# Nanobody mutants against a ribonuclease P protein

The target is the ribonuclease P protein component from Negativicutes.

Target sequence: MVKRFTLPKCGRLCQTKSFQAVYRSGKSYTNKLLVLYVLPNRSGKRRIGFAAGKRLGPAVVRNRLKRLLREAYRLHQGEILNGVDLVLVARQPLVKAGQAQTTKAFLEICSKAKLMAEKL

Starting nanobody, numbered sequentially like the target: QVQLQESGGGLVQAGGSLRLSCAASGSGSILYSMGWYRQAPGKEREFVAGIFLNGNTEYADSVKGRFTISRDNAKNTVYLQMNSLKPEDTAVYYCAVSDDPGVALPYPESAELIYWGQGTQVTVSS

Backbone model:
Amino acid sequence: MVKRFTLPKCGRLCQTKSFQAVYRSGKSYTNKLLVLYVLPNRSGKRRIGFAAGKRLGPAVVRNRLKRLLREAYRLHQGEILNGVDLVLVARQPLVKAGQAQTTKAFLEICSKAKLMAEKL
Amino acid sequence: QVQLQESGGGLVQAGGSLRLSCAASGSGSILYSMGWYRQAPGKEREFVAGIFLNGNTEYADSVKGRFTISRDNAKNTVYLQMNSLKPEDTAVYYCAVSDDPGVALPYPESAELIYWGQGTQVTVSS
């Protein structure tokens, strides 16, 4: 059976309204490849959405970009603080990037946002 | 698809003030980034100020402390309050908006994802 949603419900933002709350009220952080929106929540959990704007390319390109973002998060999610709703957005230069560049940019932007579970 | 209507430009003496407005219409999408660029004769178009949907702002160093950007999300309108104007501020001012949440003014690689206004002339006489 193919799921109607390709995303697990736990840990993911699933609806346009959830993305809009983060965009409207969250803080944004930017580097060359990514924008990260961060909205603190009261649940103590972490939820993340992945976005690639329609003008970045056809669906196959945008789906690849979202896959790059999702994989960077999946590999490093244990390093990220909880209590936040996140939207991670591909920027145009990510179209030409590989997984290594995406993962590096993700960790850098999380550090900029003070989301890393870092030793002081 | 997005139409921009700019207003508020004109001729002003040095030390004076102007307020630019840019109303966006025709967008079915949220405008995540709105801002202003300017182009003086013989120069490249340069970033002036930008504002995100959440209210975060960015300014070029040359205008910090003198210019204030704001937006009215209900009206899809961005404003630029320009105080303490100098002859160096003379330029055509362009409204810039984007419906892509990955566009962060002033990053140059975002230019093709931006809708541009027709421009409004600001002339500051000494």

All structures and outcomes here are computed predictions, not laboratory measurements.

## Y32F + N56T

In the starting design, the first baseline, CDR1 residue Y32 hydrogen-bonds to target Q20 and rests against target Y23. N56 in CDR2 hydrogen-bonds to target S28.

The modelled interaction gets stronger, and this mutant becomes the baseline. F32 keeps the Y23 contact, while T56 has no consistent partner. Both hydrogen bonds are gone, so the contacts do not explain the gain.

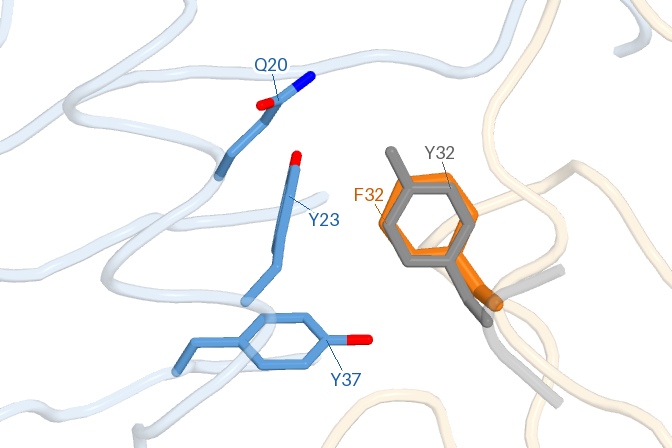
Y32F near target Q20, Y23 and Y37, with the old side chain gray, the new one orange and target residues blue. Throughout, dashed lines are the polar contacts of just the one model drawn; the text goes by what most predictions agree on, which may be fewer bonds.

## P101F + G102W

In CDR3, P101 lies against target Y23 and V89, and its backbone hydrogen-bonds to target Y37. The backbone of G102 bonds to target R91.

The pair is predicted to be severely damaging and is dropped. The nanobody can no longer be placed reliably, probably because large rings do not fit where the loop runs so close to the target.

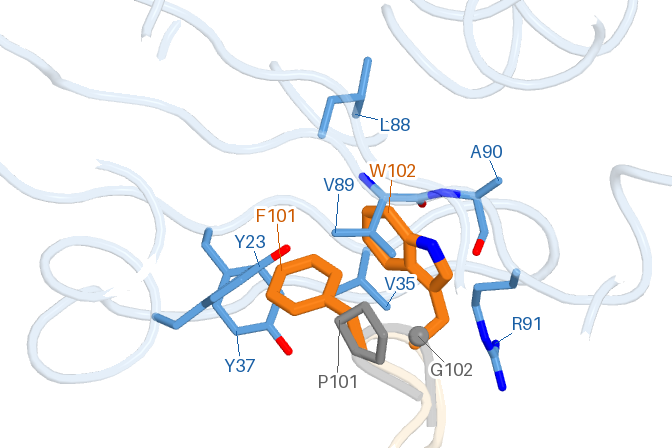
P101F + G102W laid onto the baseline pose, with target Y23, Y37, V89 and R91.

## P101Y + E112Y

Tyrosines replace P101, beside target Y23, Y37 and V89, and CDR3 residue E112, which touches target Q92 and bonds through its backbone to target R55.

This mutant ranks far lower, so the baseline stands. Its binding pose is uncertain. Both aromatic replacements of P101 suggest a need for a compact ring, though neither is tested alone.

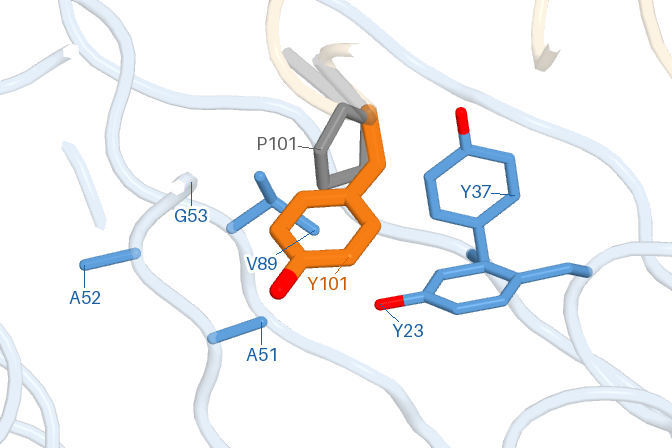
P101Y with target Y23, Y37 and V89.

## L31I + I114L

L31 in CDR1 has no lasting target contact, and I114 in CDR3 only grazes target R55.

The swaps are predicted to be harmless but bring no gain, and are not kept. The new residues are as peripheral as the old, which likely explains the indifference, although binder E109 loses a salt bridge to target R91.

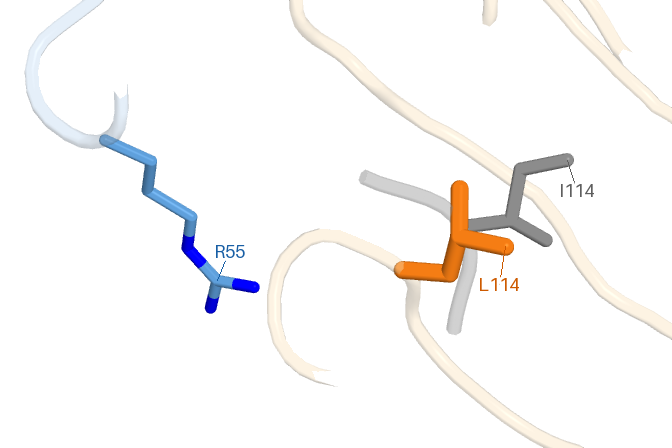
I114L beside target R55.

## F32V + Y115M

Binder F32 rests on target Y23, and Y115 at the end of CDR3 lies against target R55.

The modelled interaction gets weaker, and the baseline is unchanged. V32 loses Y23 and merely brushes target Y37. M115 still meets R55 and binder D99 gains a salt bridge to it, but the backbone bonds from binder E112 and L113 disappear. Either lost ring could matter, since aromatics offer broad faces to tyrosine and arginine.

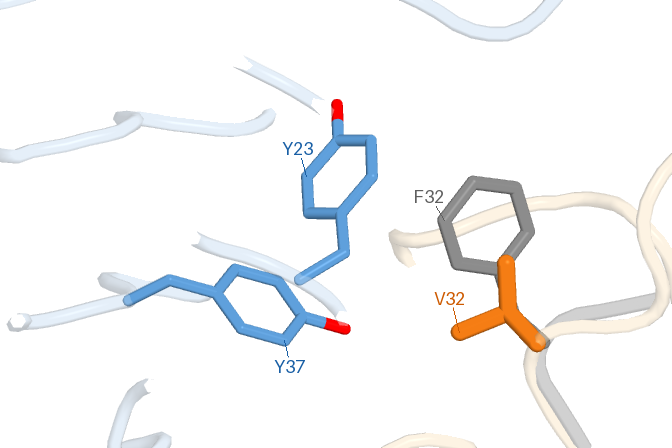
F32V with target Y23 and Y37.

## G102V + L113F

Binder G102 bonds through its backbone to target R91. L113 in CDR3 does the same to target R55 and also touches R55 and Q92.

These mutations are predicted to be very harmful and are discarded. No dependable complex emerges. Valine may crowd the close approach to R91, though the larger ring at 113 could also contribute.

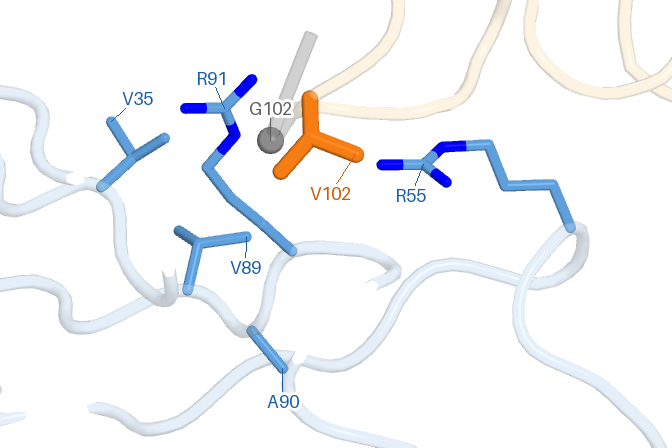
G102V with target V35, V89, A90 and R91.

## G102S + Y115V

Serine replaces binder G102 beside target R91, and valine replaces binder Y115 against target R55.

The mutant ranks lower and is set aside. S102 keeps the backbone bond and presses against R91, but V115 no longer reaches the target. Binder I30 picks up target R24, while the E109 salt bridge to R91 and the E112 backbone bond to R55 are lost. Weaker engagement of both arginines is a plausible cause.

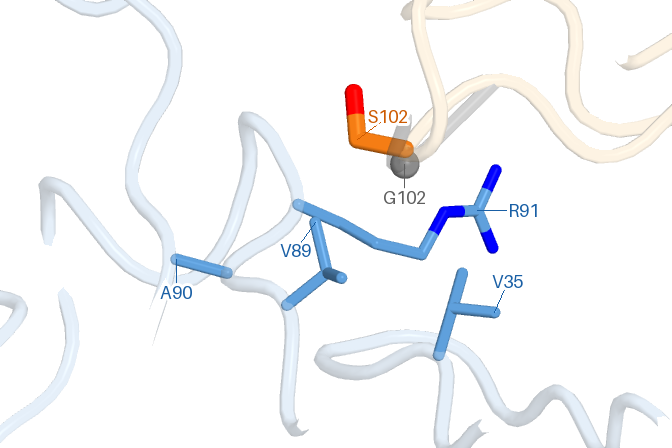
G102S with target V35, V89, A90 and R91.

## D100E + L113R

In CDR3, D100 lightly contacts target G53 and L56, while L113 sits against target R55 and Q92.

The modelled interaction gets much weaker, and neither mutation is kept. The pose is unresolved. An arginine facing R55 may be repelled, and the longer E100 may also fit poorly.

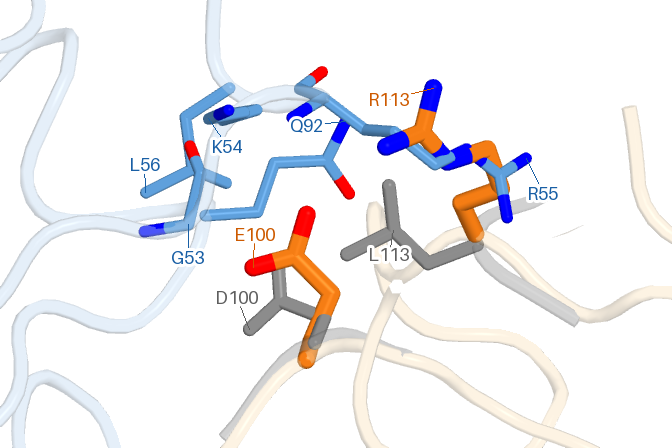
D100E + L113R laid onto the baseline pose, with target G53, R55, L56 and Q92.

## L53R + E109L

L53 in CDR2 covers target Y23 and R24 on a helix. E109 in CDR3 forms a salt bridge with target R91.

The combination is predicted to be damaging, so the baseline remains. R53 makes only glancing contact, and L109 has no regular partner. Binder F32 gains target Y37, but I30 loses target Q20, and L113 and Y115 lose their R55 bond and contact, respectively. Adding positive charge and removing negative charge probably suits this basic surface poorly.

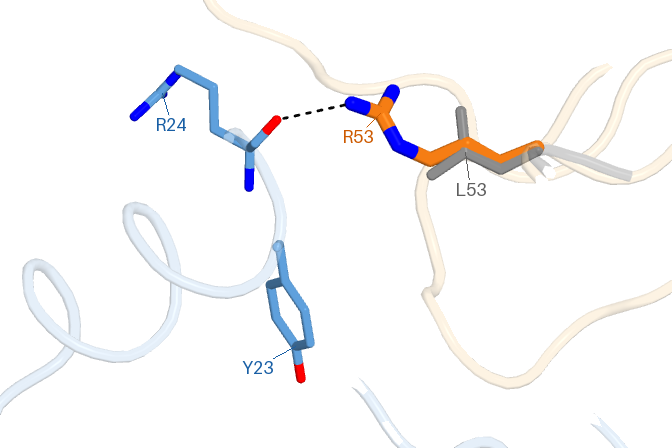
L53R with target Y23 and R24, the old binder laid onto the new pose.

## D99H + S110W

Both CDR3 residues make only faint contacts, D99 with target R55 and S110 with target R91.

The mutant ranks far lower and is not pursued. It has no reliable placement on the target. Losing an acid near R55 or forcing tryptophan beside R91 could be responsible.

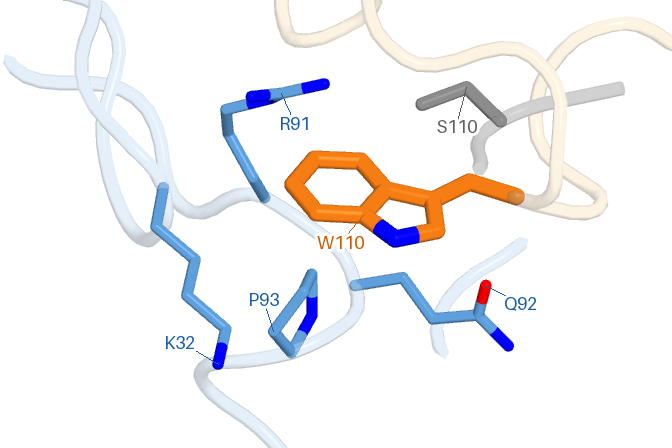
S110W with target K32, R91, Q92 and P93.

## F32Y + L113N

Binder position 32, against target Y23, returns to tyrosine. Asparagine replaces binder L113, which touches target R55 and Q92 and has a backbone bond to R55.

The pair is predicted to be advantageous and forms the new baseline, with T56 retained. Y32 regains the Q20 hydrogen bond, and N113 touches R55 without the backbone bond. In CDR2, F52 now meets target S28 and Y37, and N54 meets target G26. Binder I30, L53 and P101 lose target Q20, Y23 and V89, respectively.

A shift that seats CDR2 better may explain the gain. The Y32 hydroxyl cannot take the credit, since an earlier mutant improves without it.

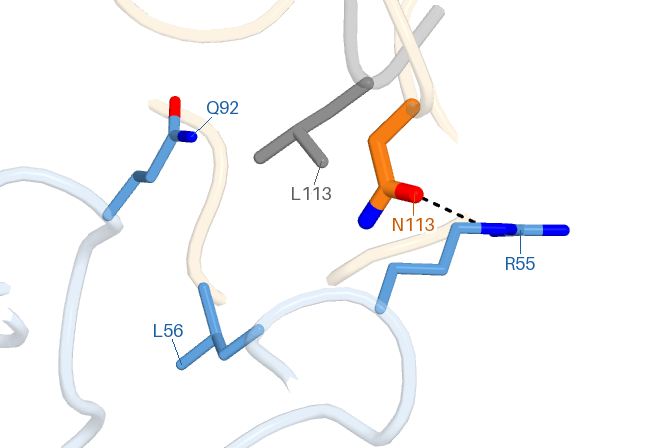
L113N with target R55, L56 and Q92.

## E112A + N113Q

Binder E112 now only skims target Q92, and N113 lies against target R55.

The changes are predicted to be strongly harmful and are dropped. A112 makes a backbone bond to R55, but Q113 contacts target R55, L56 and Q92 only loosely. In CDR2, N54 and T56 lose the hydrogen bonds they make to target S28 in the baseline. Small CDR3 changes may therefore unsettle a distant part of the interface.

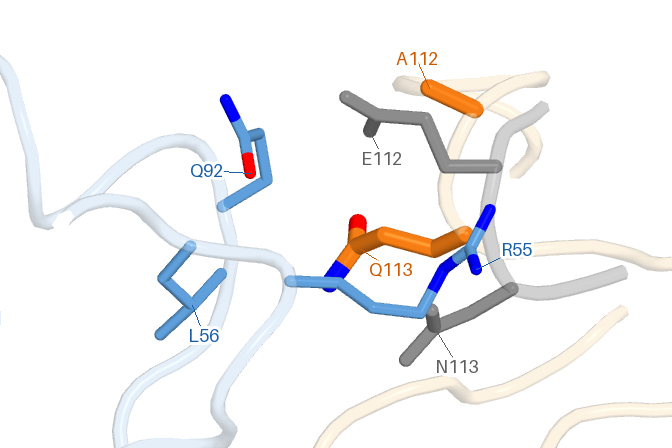
E112A + N113Q with target R55, L56 and Q92.

## E109D + S110F

In this baseline, binder E109 rests on target P93, and S110 is in slight contact with target Q92.

The modelled interaction weakens, and the baseline holds. D109 keeps the P93 contact, while F110 finds no stable partner. As with tryptophan, a ring at 110 may be a poor match for this polar patch, although the shorter acid could contribute.

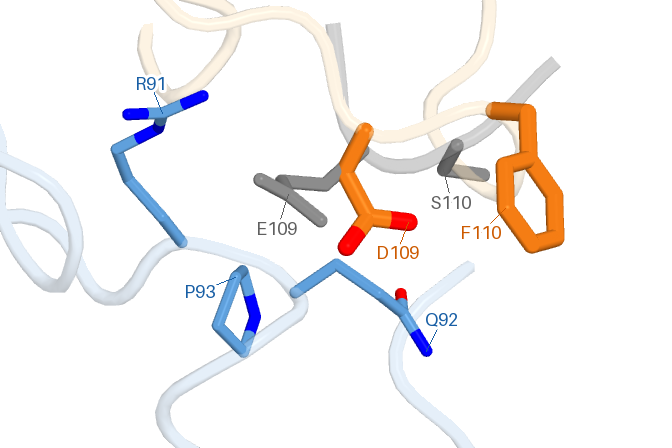
E109D + S110F with target R91, Q92 and P93.

## P106K + S110D

P106 in CDR3 has no persistent target contact, and binder S110 brushes target Q92.

This mutant ranks far higher and becomes the baseline. D110 and E109 both form salt bridges with target R91, although binder G102 and Y107 lose their backbone bonds to it. K106 sits near the like-charged target K112. Charge pairing around R91 is the likeliest reason for the gain, but removing the proline may also help by freeing the loop.

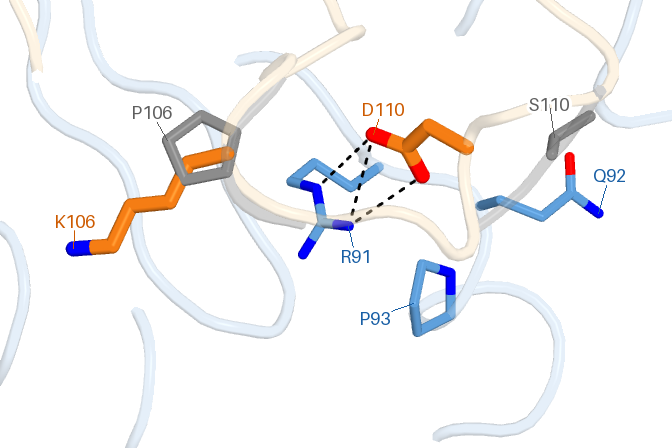
P106K + S110D with target R91, Q92 and P93.

## L53I + Y107R

Binder L53 touches target R24, and Y107 in CDR3 lies against target N31 and R91.

The result is predicted to be highly damaging, and both mutations are discarded. The complex cannot be modelled with confidence. R107 probably trades useful ring contact for repulsion from R91, though the branching of I53 may matter too.

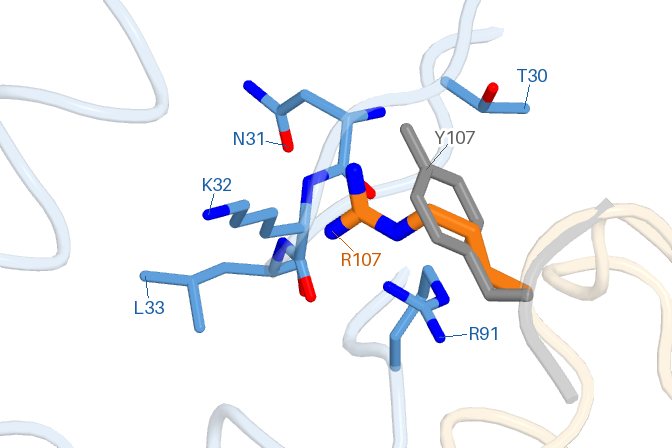
Y107R laid onto the baseline pose, with target T30, N31, K32 and R91.

## A104S + N113H

A104 in CDR3 touches target T30, and binder N113 touches target R55.

The pair is predicted to be tolerated, with no clear gain, so the baseline stays. Both contacts persist, suggesting that these positions accept some modest polar substitutions.

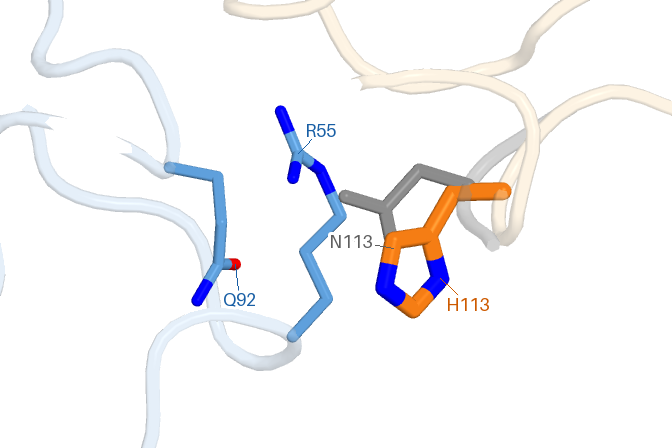
N113H with target R55 and Q92.

## What the predictions favor

The best design carries N56T + P106K + S110D + L113N, with Y32 restored, and ranks far above the start.

Final sequence: QVQLQESGGGLVQAGGSLRLSCAASGSGSILYSMGWYRQAPGKEREFVAGIFLNGTTEYADSVKGRFTISRDNAKNTVYLQMNSLKPEDTAVYYCAVSDDPGVALKYPEDAENIYWGQGTQVTVSS

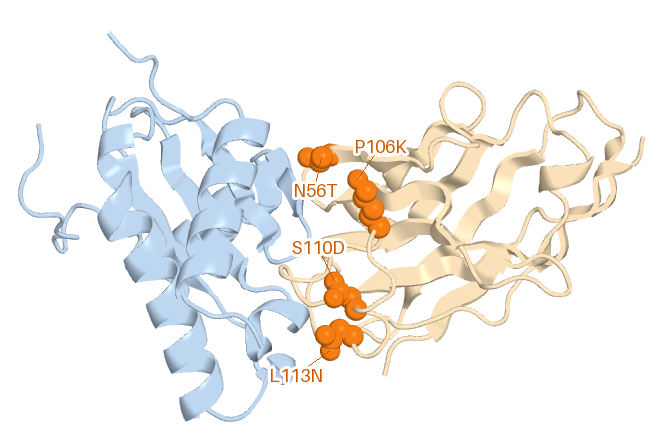
The final complex, with the target pale blue, the nanobody pale orange and side chains that differ from the start as orange spheres.

The predictions favor acids facing the target's arginines: binder E109 and D110 at R91, and D99 at R55. Binder Y107 and Y115 add tyrosine contacts to R91 and R55, respectively. At 113, asparagine or histidine is acceptable beside R55, but polarity alone is no guarantee, as the glutamine mutant shows.

Target Y23 and Y37 appear to suit an aromatic at binder position 32 and a compact P101, followed by G102. CDR2 covers the stretch from target R24 to T30, with hydrophobic contacts from F52 and L53 and hydrogen bonds from N54, T56 and E58.

The modelled results argue against bulk at binder positions 101, 102 and 110, arginine at 53, 107 or 113, and loss of the rings at 32 and 115 or the acids at 99, 109 and 112. Positive charge is not excluded everywhere, since the best design carries K106. Every mutant changes a pair of residues, so each single-position preference remains an inference.